Interviewer: What is the target?

Designer: A deazaflavin-dependent oxidoreductase of the nitroreductase family, from Chloroflexota, possibly just one domain of the protein. Its partner here is a 72-residue minibinder.

Interviewer: The target sequence is: MLIALLDLFGIRARVERVLVRYTGYSLLSRHVTKRIGVGYVPTLLLVSIGQRSGELRESPLFYFEDGDDYFVVGSIGGSPRHPQWYRNLLADPHAWVYVRRRRIPVLASLVEGEDRERLWPIAARAYPRYDEMIEEAYPREIPLVRLSHRTG

The starting binder is: EERRFYADVAGVIEEDGKRYAVINLEKEDGDQAPFPYKLKSEEELEELKRLKNISAEEAAELIRRVLESLKQ

Computed backbone of the complex, before any changes:
């Protein structure tokens, strides 16, 4: 019983990754956007390099755009722990994203200072839960990560 | 028990007059999946919001509860 239920989680997580990769569609965002007041939150598939294994790891993430860059938020809800994909990016900032079915090589960097003050409200406007997560995650500061196109 | 999952109530939606908590269940390794929990009461929603860090056994039980809620 319990093993079969965890297998369901694994299958559903895989479906989410496949849908985002090949269609740009997110089941999480669909469930959120079926309601008033919160529009569809765009989702990308981040491909990061596993910090221990070197294997590629796929993570479906809400994102927003500003200029030519993509931005993602390093939350696991309000968890006091950083998500594994963020720790992977700290170890190696070279990554890829699937956005609107296109695979784009990117370089990750942490958004800090005045840029964070300007950009965080954009994330929170798209998904207001992010503001609630700040207190829940304390003392961990939830990272806001810039994903820039890389040329090599 | 080792807490290897995080349960986050990502939002509350309404569809056809029914209310659902959208629970994003995330495993420590980065896998994640959403589950719609059909709500019967506000008390249920507040209980779900308190789950947070949970064990694999608790995650399985949460999934069982999600499935049961949808039969209603």
């Amino acid at each position: 019983m319990l093993i079969a239920l965890l297998d369901l989680f694994g299958i559903r997580a895989r479906v989410e990754r496949v849908l985002v990769r090949y269609t740009g569609y997110s089941l999480l965002s669909r469930h959120v956007t079926k309601r008033i007041g919160v529009g569809y939150v765009p989702t990308l598939l981040l491909v990061s390099i596993g910090q221990r294994s070197g294997e590629l790891r796929e993570s479906p993430l809400f994102y927003f755009e500003d200029g030519d860059d993509y931005f993602v938020v390093g939350s696991i809800g309000g968890s006091p722990r950083h998500p594994q994909w963020y720790r992977n990016l700290l170890a190696d900032p070279h990554a890829w994203v699937y956005v609107r079915r296109r695979r784009i090589p990117v370089l990750a960097s942490l958004v800090e200072g005045e840029d964070r003050e300007r950009l965080w409200p954009i994330a929170a406007r798209a998904y207001p839960r992010y503001d609630e997560m700040i207190e829940e995650a304390y003392p961990r500061e939830i990272p806001l990560v810039r994903l820039s196109h890389r040329t090599g | 028990e080792e807490r290897r999952f995080y349960a986050d109530v990502a939002g509350v939606i309404e569809e056809d007059g029914k209310r659902y908590a959208v629970i994003n269940l995330e495993k420590e390794d980065g896998d994640q999946a959403p589950f719609p929990y059909k709500l019967k009461s506000e008390e249920e929603l507040e209980e779900l919001k308190r789950l947070k860090n949970i064990s694999a056994e608790e995650a399985a039980e949460l999934i069982r509860r999600v499935l049961e809620s949808l039969k209603q």

Where do they meet?

Designer: The target offers a largely hydrophobic helical surface, including Leu2, Leu5, Leu6, Phe9 and Leu28, beside a loop from Ile76 to Arg81 and the region around Tyr127 and Arg129. The binder presents mainly strands, along with its second helix. All structures and binding outcomes here are computed, not measured.

Interviewer: What happens when the binder has valine 9 to alanine and lysine 27 to valine?

Designer: The variant underperforms in silico. In the parent sequence, the backbone of Val9 hydrogen-bonds to the target's Arg129, and Lys27 lies against the target's Phe9. The variant has no reliably modelled placement, and either mutation could be responsible.

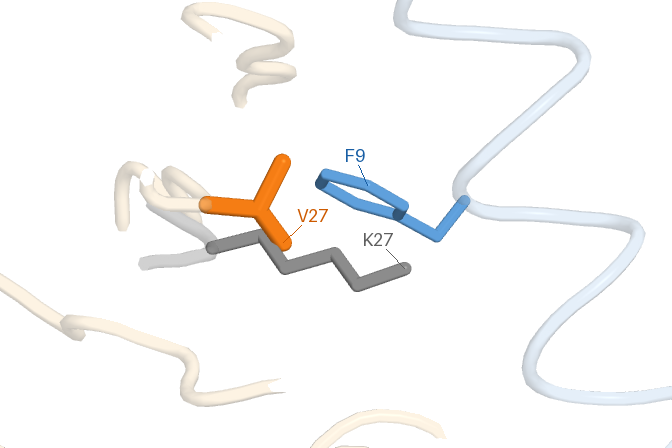
Lysine 27 to valine near the target's Phe9, with the old side chain gray, the new one orange and target residues blue. Only one of the repeated predictions is pictured each time, with dashes for its possible hydrogen bonds; only those that persist from model to model count as bonds in the text.

Interviewer: And glutamate 15 to asparagine with aspartate 29 to glutamate?

Designer: Predicted binding is essentially unchanged, so the parent sequence stays. Glu15 only grazes the target, and Asn15 makes no consistent contact. Position 29 loses its backbone hydrogen bond to the target's Arg57, apparently at little cost.

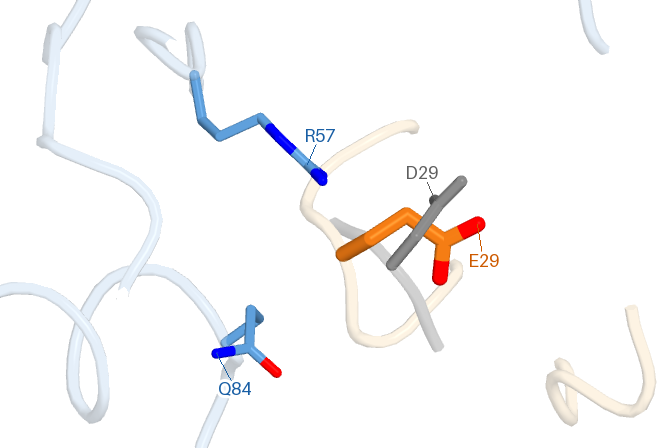
Aspartate 29 to glutamate, with the target's Arg57 and Gln84.

Interviewer: What about alanine 10 to methionine?

Designer: That brings a large predicted gain and becomes the parent sequence. Ala10 offers a backbone hydrogen bond to the target's Tyr127, whereas Met10 nestles against Leu28, Val32 and Tyr127. The long, flexible side chain probably fills a hydrophobic space beyond alanine's reach. The binder's Tyr6 and Glu26 also gain hydrogen bonds, though Val9 loses its own.

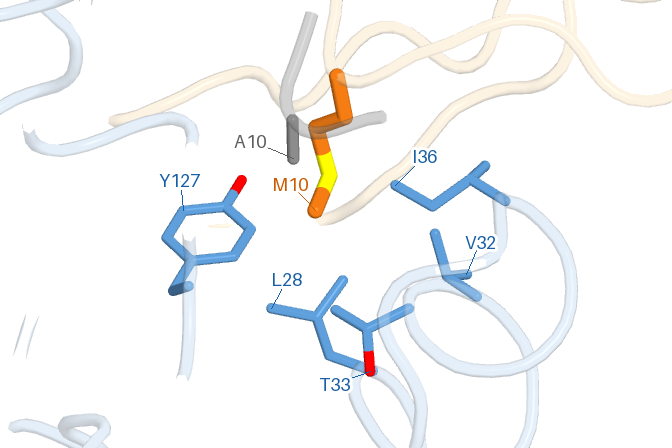
Alanine 10 to methionine among the target's Leu28, Val32, Thr33, Ile36 and Tyr127.

Interviewer: How about alanine 60 to glycine with arginine 64 to valine?

Designer: The pair is predicted to destabilize the complex and is dropped. Ala60 rests on the target's Leu2, Leu5 and Leu6, which glycine only skims, while Val64 keeps the contact with Leu5. Losing alanine's methyl group and helix preference could explain it, though neither mutation is tested alone.

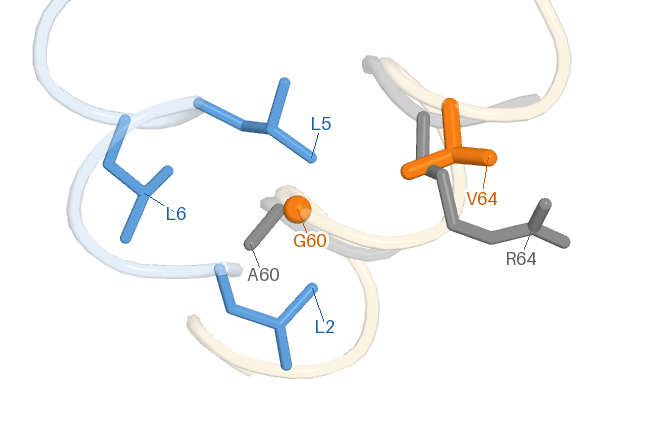
Alanine 60 to glycine and arginine 64 to valine, facing the target's Leu2, Leu5 and Leu6.

Interviewer: Lysine 27 to asparagine with asparagine 53 to isoleucine?

Designer: The variant is about level by the score and is not kept. Asn27 still meets the target's Phe9. Position 53 trades a hydrogen bond to the target's Ser79 for nonpolar contact with Pro80, perhaps an even exchange.

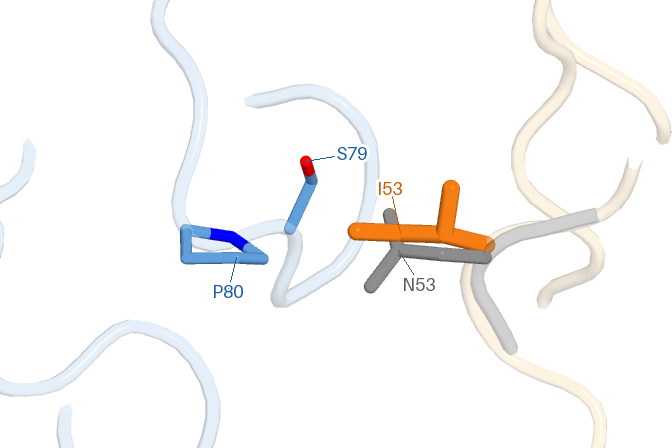
Asparagine 53 to isoleucine beside the target's Ser79 and Pro80.

Interviewer: What comes of valine 12 to tryptophan, isoleucine 13 to valine, glutamate 57 to valine and alanine 60 to tryptophan?

Designer: A predicted loss. Positions 12 and 13 keep similar contacts, and position 57 loses touch with the target's Leu2. Trp60 retains alanine's leucine neighbours and adds a hydrogen bond to the backbone of the target's Met1. Added contact does not ensure a better fit, but no single mutation can be blamed.

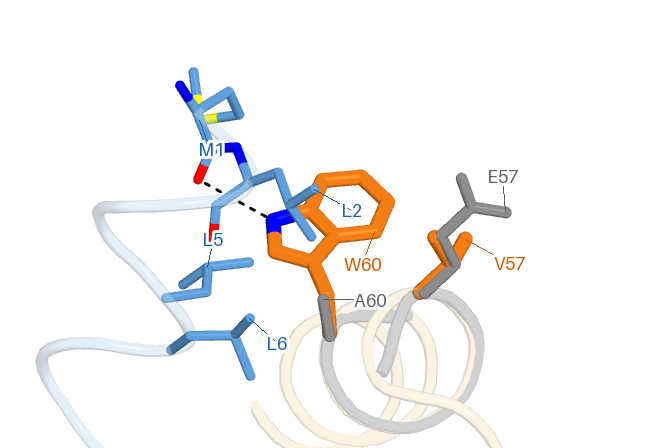
Alanine 60 to tryptophan and glutamate 57 to valine, with the target's Met1, Leu2, Leu5 and Leu6.

Interviewer: And glutamate 26 to glutamine with proline 34 to valine?

Designer: Predicted binding is reduced. Gln26 preserves glutamate's contacts with the target's Ile76 and Gly77. Val34 keeps the backbone hydrogen bond to the target's Arg12 and the contact with Leu28, but loses Val32. Proline's rigid ring may suit this spot better, although its effect is not isolated.

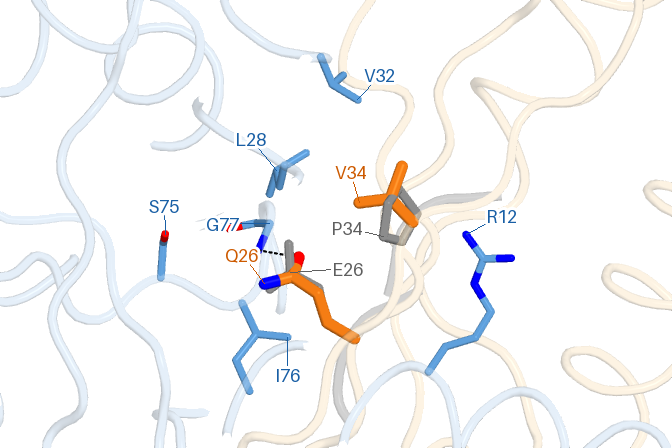
Proline 34 to valine and glutamate 26 to glutamine, with the target's Arg12, Leu28, Val32, Ile76 and Gly77.

Interviewer: What about lysine 27 to isoleucine with glutamine 32 to tyrosine?

Designer: This variant is far inferior by the score. Lys27 meets the target's Phe9 and Gln32 hydrogen-bonds to the backbone of its Pro60, but the mutated binder cannot be placed with confidence. As with valine, a branched hydrophobic residue at 27 accompanies an uncertain complex, again alongside another mutation.

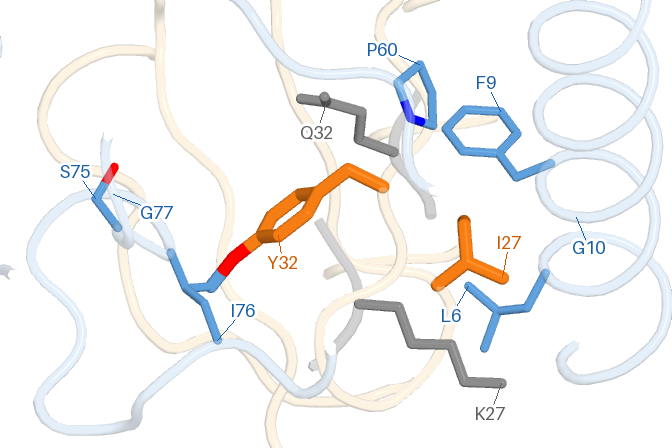
Glutamine 32 to tyrosine and lysine 27 to isoleucine, with target residues including Phe9 and Pro60.

Interviewer: Suppose we combine glutamate 26 to phenylalanine, glutamate 28 to aspartate, glutamine 32 to asparagine and asparagine 53 to isoleucine.

Designer: The combination outperforms in silico, and all four mutations enter the parent sequence. Phe26 lies against the target's Ile76 and Gly77, giving up a hydrogen bond, and Ile53 meets Pro80. Asp28 loses the salt bridges to the target's Arg81 and Arg87, and Asn32 loses the hydrogen bond to Pro60. Nonpolar packing may outweigh those polar losses, but the credit belongs to the group.

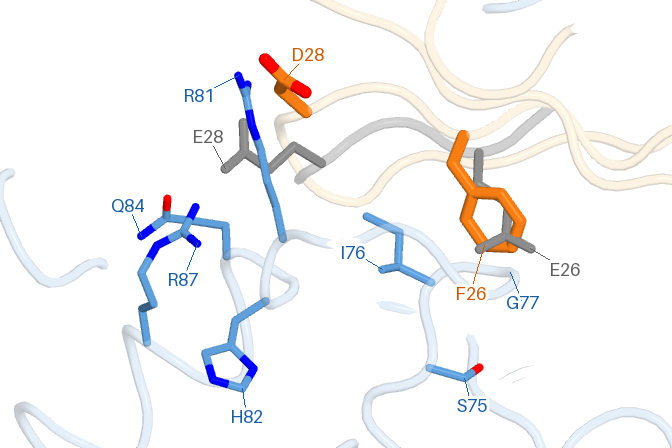
Glutamate 28 to aspartate and glutamate 26 to phenylalanine, with the target's Ile76, Gly77, Arg81, Gln84 and Arg87.

Interviewer: What does phenylalanine 26 to glutamine do?

Designer: It leaves predicted binding about the same, and Phe26 stays. Glutamine still touches the target's Ile76 and hydrogen-bonds to the backbone of Gly77, where the ring simply packs. The aromatic ring therefore seems unnecessary for the earlier gain.

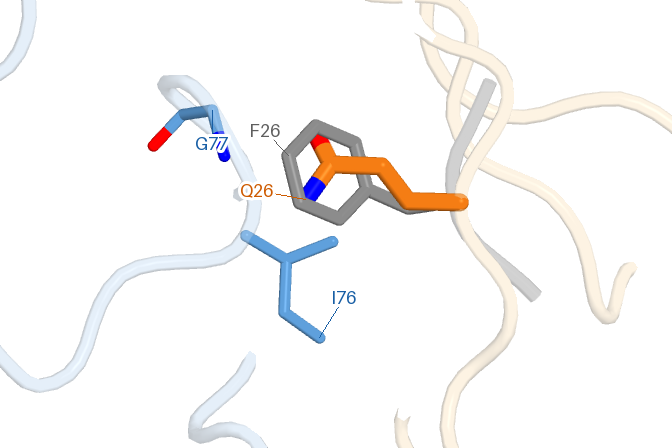
Phenylalanine 26 to glutamine beside the target's Ile76 and Gly77.

Interviewer: Aspartate 8 to leucine with lysine 27 to phenylalanine?

Designer: The predicted loss is large, and no dependable binding arrangement emerges. Leucine cannot form Asp8's salt bridge with the target's Arg129, and phenylalanine again makes position 27, beside the target's Phe9, hydrophobic. Either could matter.

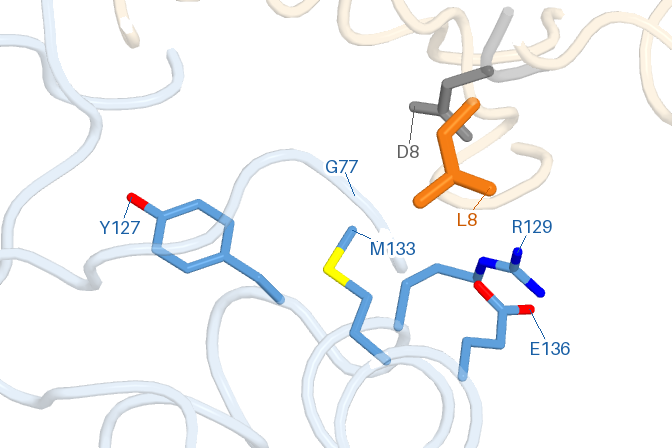
Aspartate 8 to leucine, with the target's Gly77, Tyr127, Arg129, Met133 and Glu136.

Interviewer: And arginine 3 to glutamate with lysine 27 to asparagine?

Designer: Together they are predicted to stabilize the complex, and both join the parent sequence. Position 3 has no lasting target contact before or after, and Asn27 meets the target's Phe9 as lysine does. The binder's Asp28 and Asp29 gain backbone hydrogen bonds to the target's Gln84 and Ser59. Contacts at the mutated positions do not explain the gain, and Asn27 appears earlier in a neutral pair.

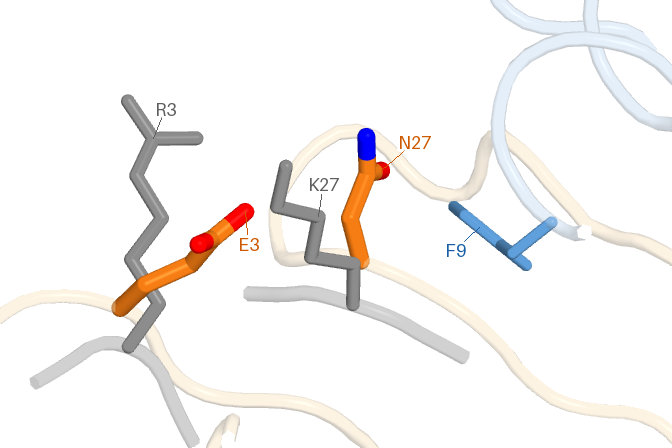
Lysine 27 to asparagine and arginine 3 to glutamate, with the target's Phe9.

Interviewer: How do asparagine 24 to serine and alanine 33 to phenylalanine fare?

Designer: Predicted binding is sharply reduced. Serine loses Asn24's faint contact with the target's Leu28. Phe33 meets the target's Phe9 and Arg12 as alanine does, but the neighbouring Pro34 loses its backbone hydrogen bond to Arg12. The ring may crowd that strand, though the serine could also be costly.

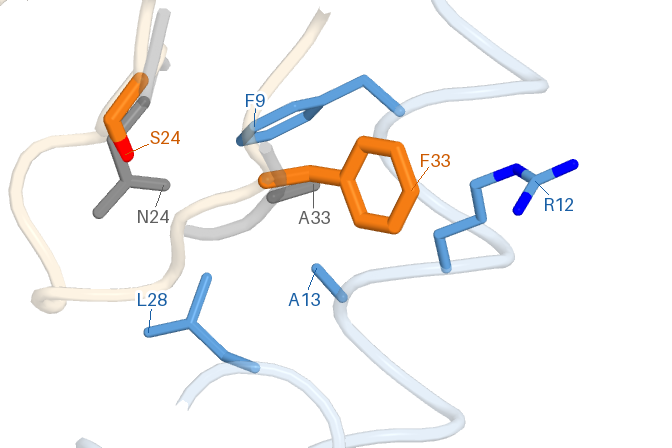
Alanine 33 to phenylalanine and asparagine 24 to serine, with the target's Phe9, Arg12, Ala13 and Leu28.

Interviewer: What about aspartate 8 to serine?

Designer: It underperforms in silico. Serine hydrogen-bonds to the target's Arg129 and the backbone of Gly77, but the salt bridge is gone. Pairing charges with Arg129 seems worth more, even with the target's acidic Glu136 nearby.

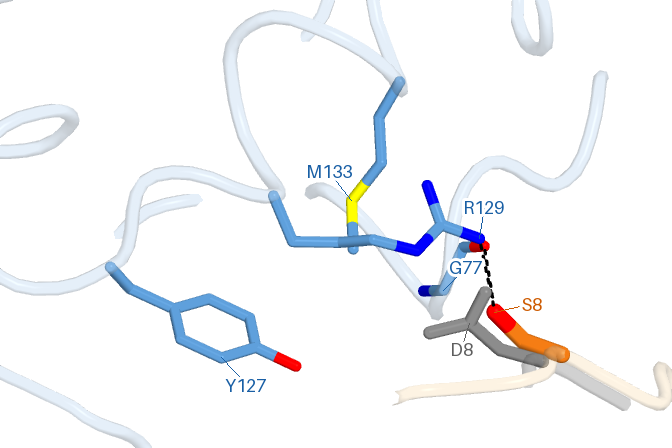
Aspartate 8 to serine, with the target's Gly77, Tyr127, Arg129 and Met133.

Interviewer: And asparagine 24 to phenylalanine?

Designer: That is predicted to destabilize the complex greatly. Where asparagine brushes the target's Leu28, the ring reaches Val32, while the binder's Met10 loses Leu28 and its Val22 loses Val32. Phenylalanine may disturb its neighbours' packing. Since the serine variant also suffers, asparagine's particular shape and polarity may matter more than smallness.

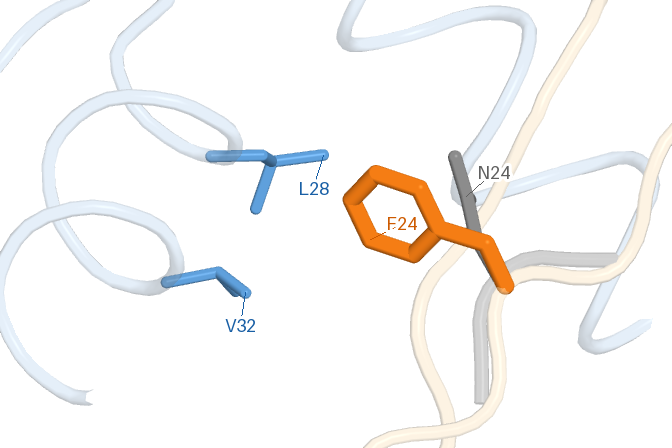
Asparagine 24 to phenylalanine near the target's Leu28 and Val32.

Interviewer: What of tyrosine 6 to asparagine, aspartate 8 to asparagine, asparagine 24 to histidine and alanine 60 to proline?

Designer: The variant is markedly inferior by the score, and the binder shifts on the target. Asn6 replaces tyrosine's packing against the target's Ile76 and Ser79 with contacts to Gly77 and the Ile76 backbone. Asn8 and His24 hydrogen-bond to the target's Tyr127, but the Arg129 salt bridge disappears. Proline at 60, an awkward residue in a helix, loses the leucine contacts. The causes cannot be separated.

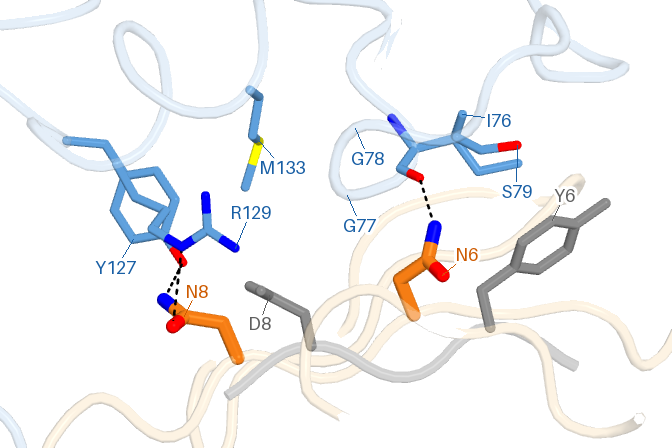
Tyrosine 6 to asparagine and aspartate 8 to asparagine, with target residues including Ile76, Gly77, Ser79, Tyr127 and Arg129.

Interviewer: And leucine 25 to lysine?

Designer: A large predicted loss follows, with no trustworthy placement of the binder. Leu25 sits against the target's Phe9, so lysine probably puts a charge where a hydrophobic side chain is needed, for the interface or the binder's own fold.

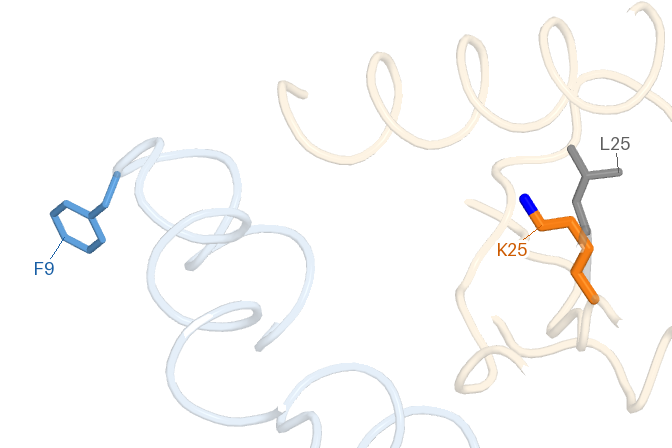
Leucine 25 to lysine beside the target's Phe9.

Interviewer: Which design is best overall?

Designer: The one carrying Glu3, Met10, Phe26, Asn27, Asp28, Asn32 and Ile53. It is far superior to the start by the score, and its interface is predicted with confidence.

Its sequence is: EEERFYADVMGVIEEDGKRYAVINLFNDDGDNAPFPYKLKSEEELEELKRLKIISAEEAAELIRRVLESLKQ

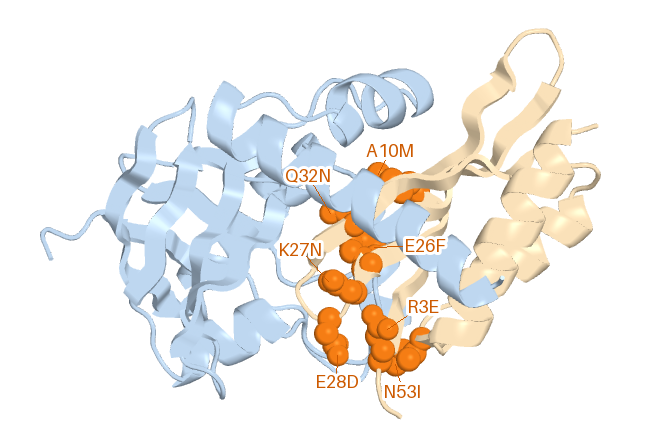
The final complex, with the target pale blue, the binder pale orange and side chains that differ from the start as orange spheres.

Interviewer: So what does this target want from a binder?

Designer: The predictions favor methionine at binder position 10, against the target's Leu28, Val32 and Tyr127, and aspartate at 8, paired with Arg129. They favor keeping Leu25 against the target's Phe9, which the binder's Phe5 and Phe35 also cover, and keeping Asn24 despite its light contact. Position 26 accepts phenylalanine or glutamine.

Less certainly, since the evidence comes from combined mutations, they favor asparagine or lysine at 27, proline at 34, and alanine at 33 and 60. They argue against a charge at 25, a neutral residue at 8, a bulky ring at 24 and, more tentatively, hydrophobic replacements at 27.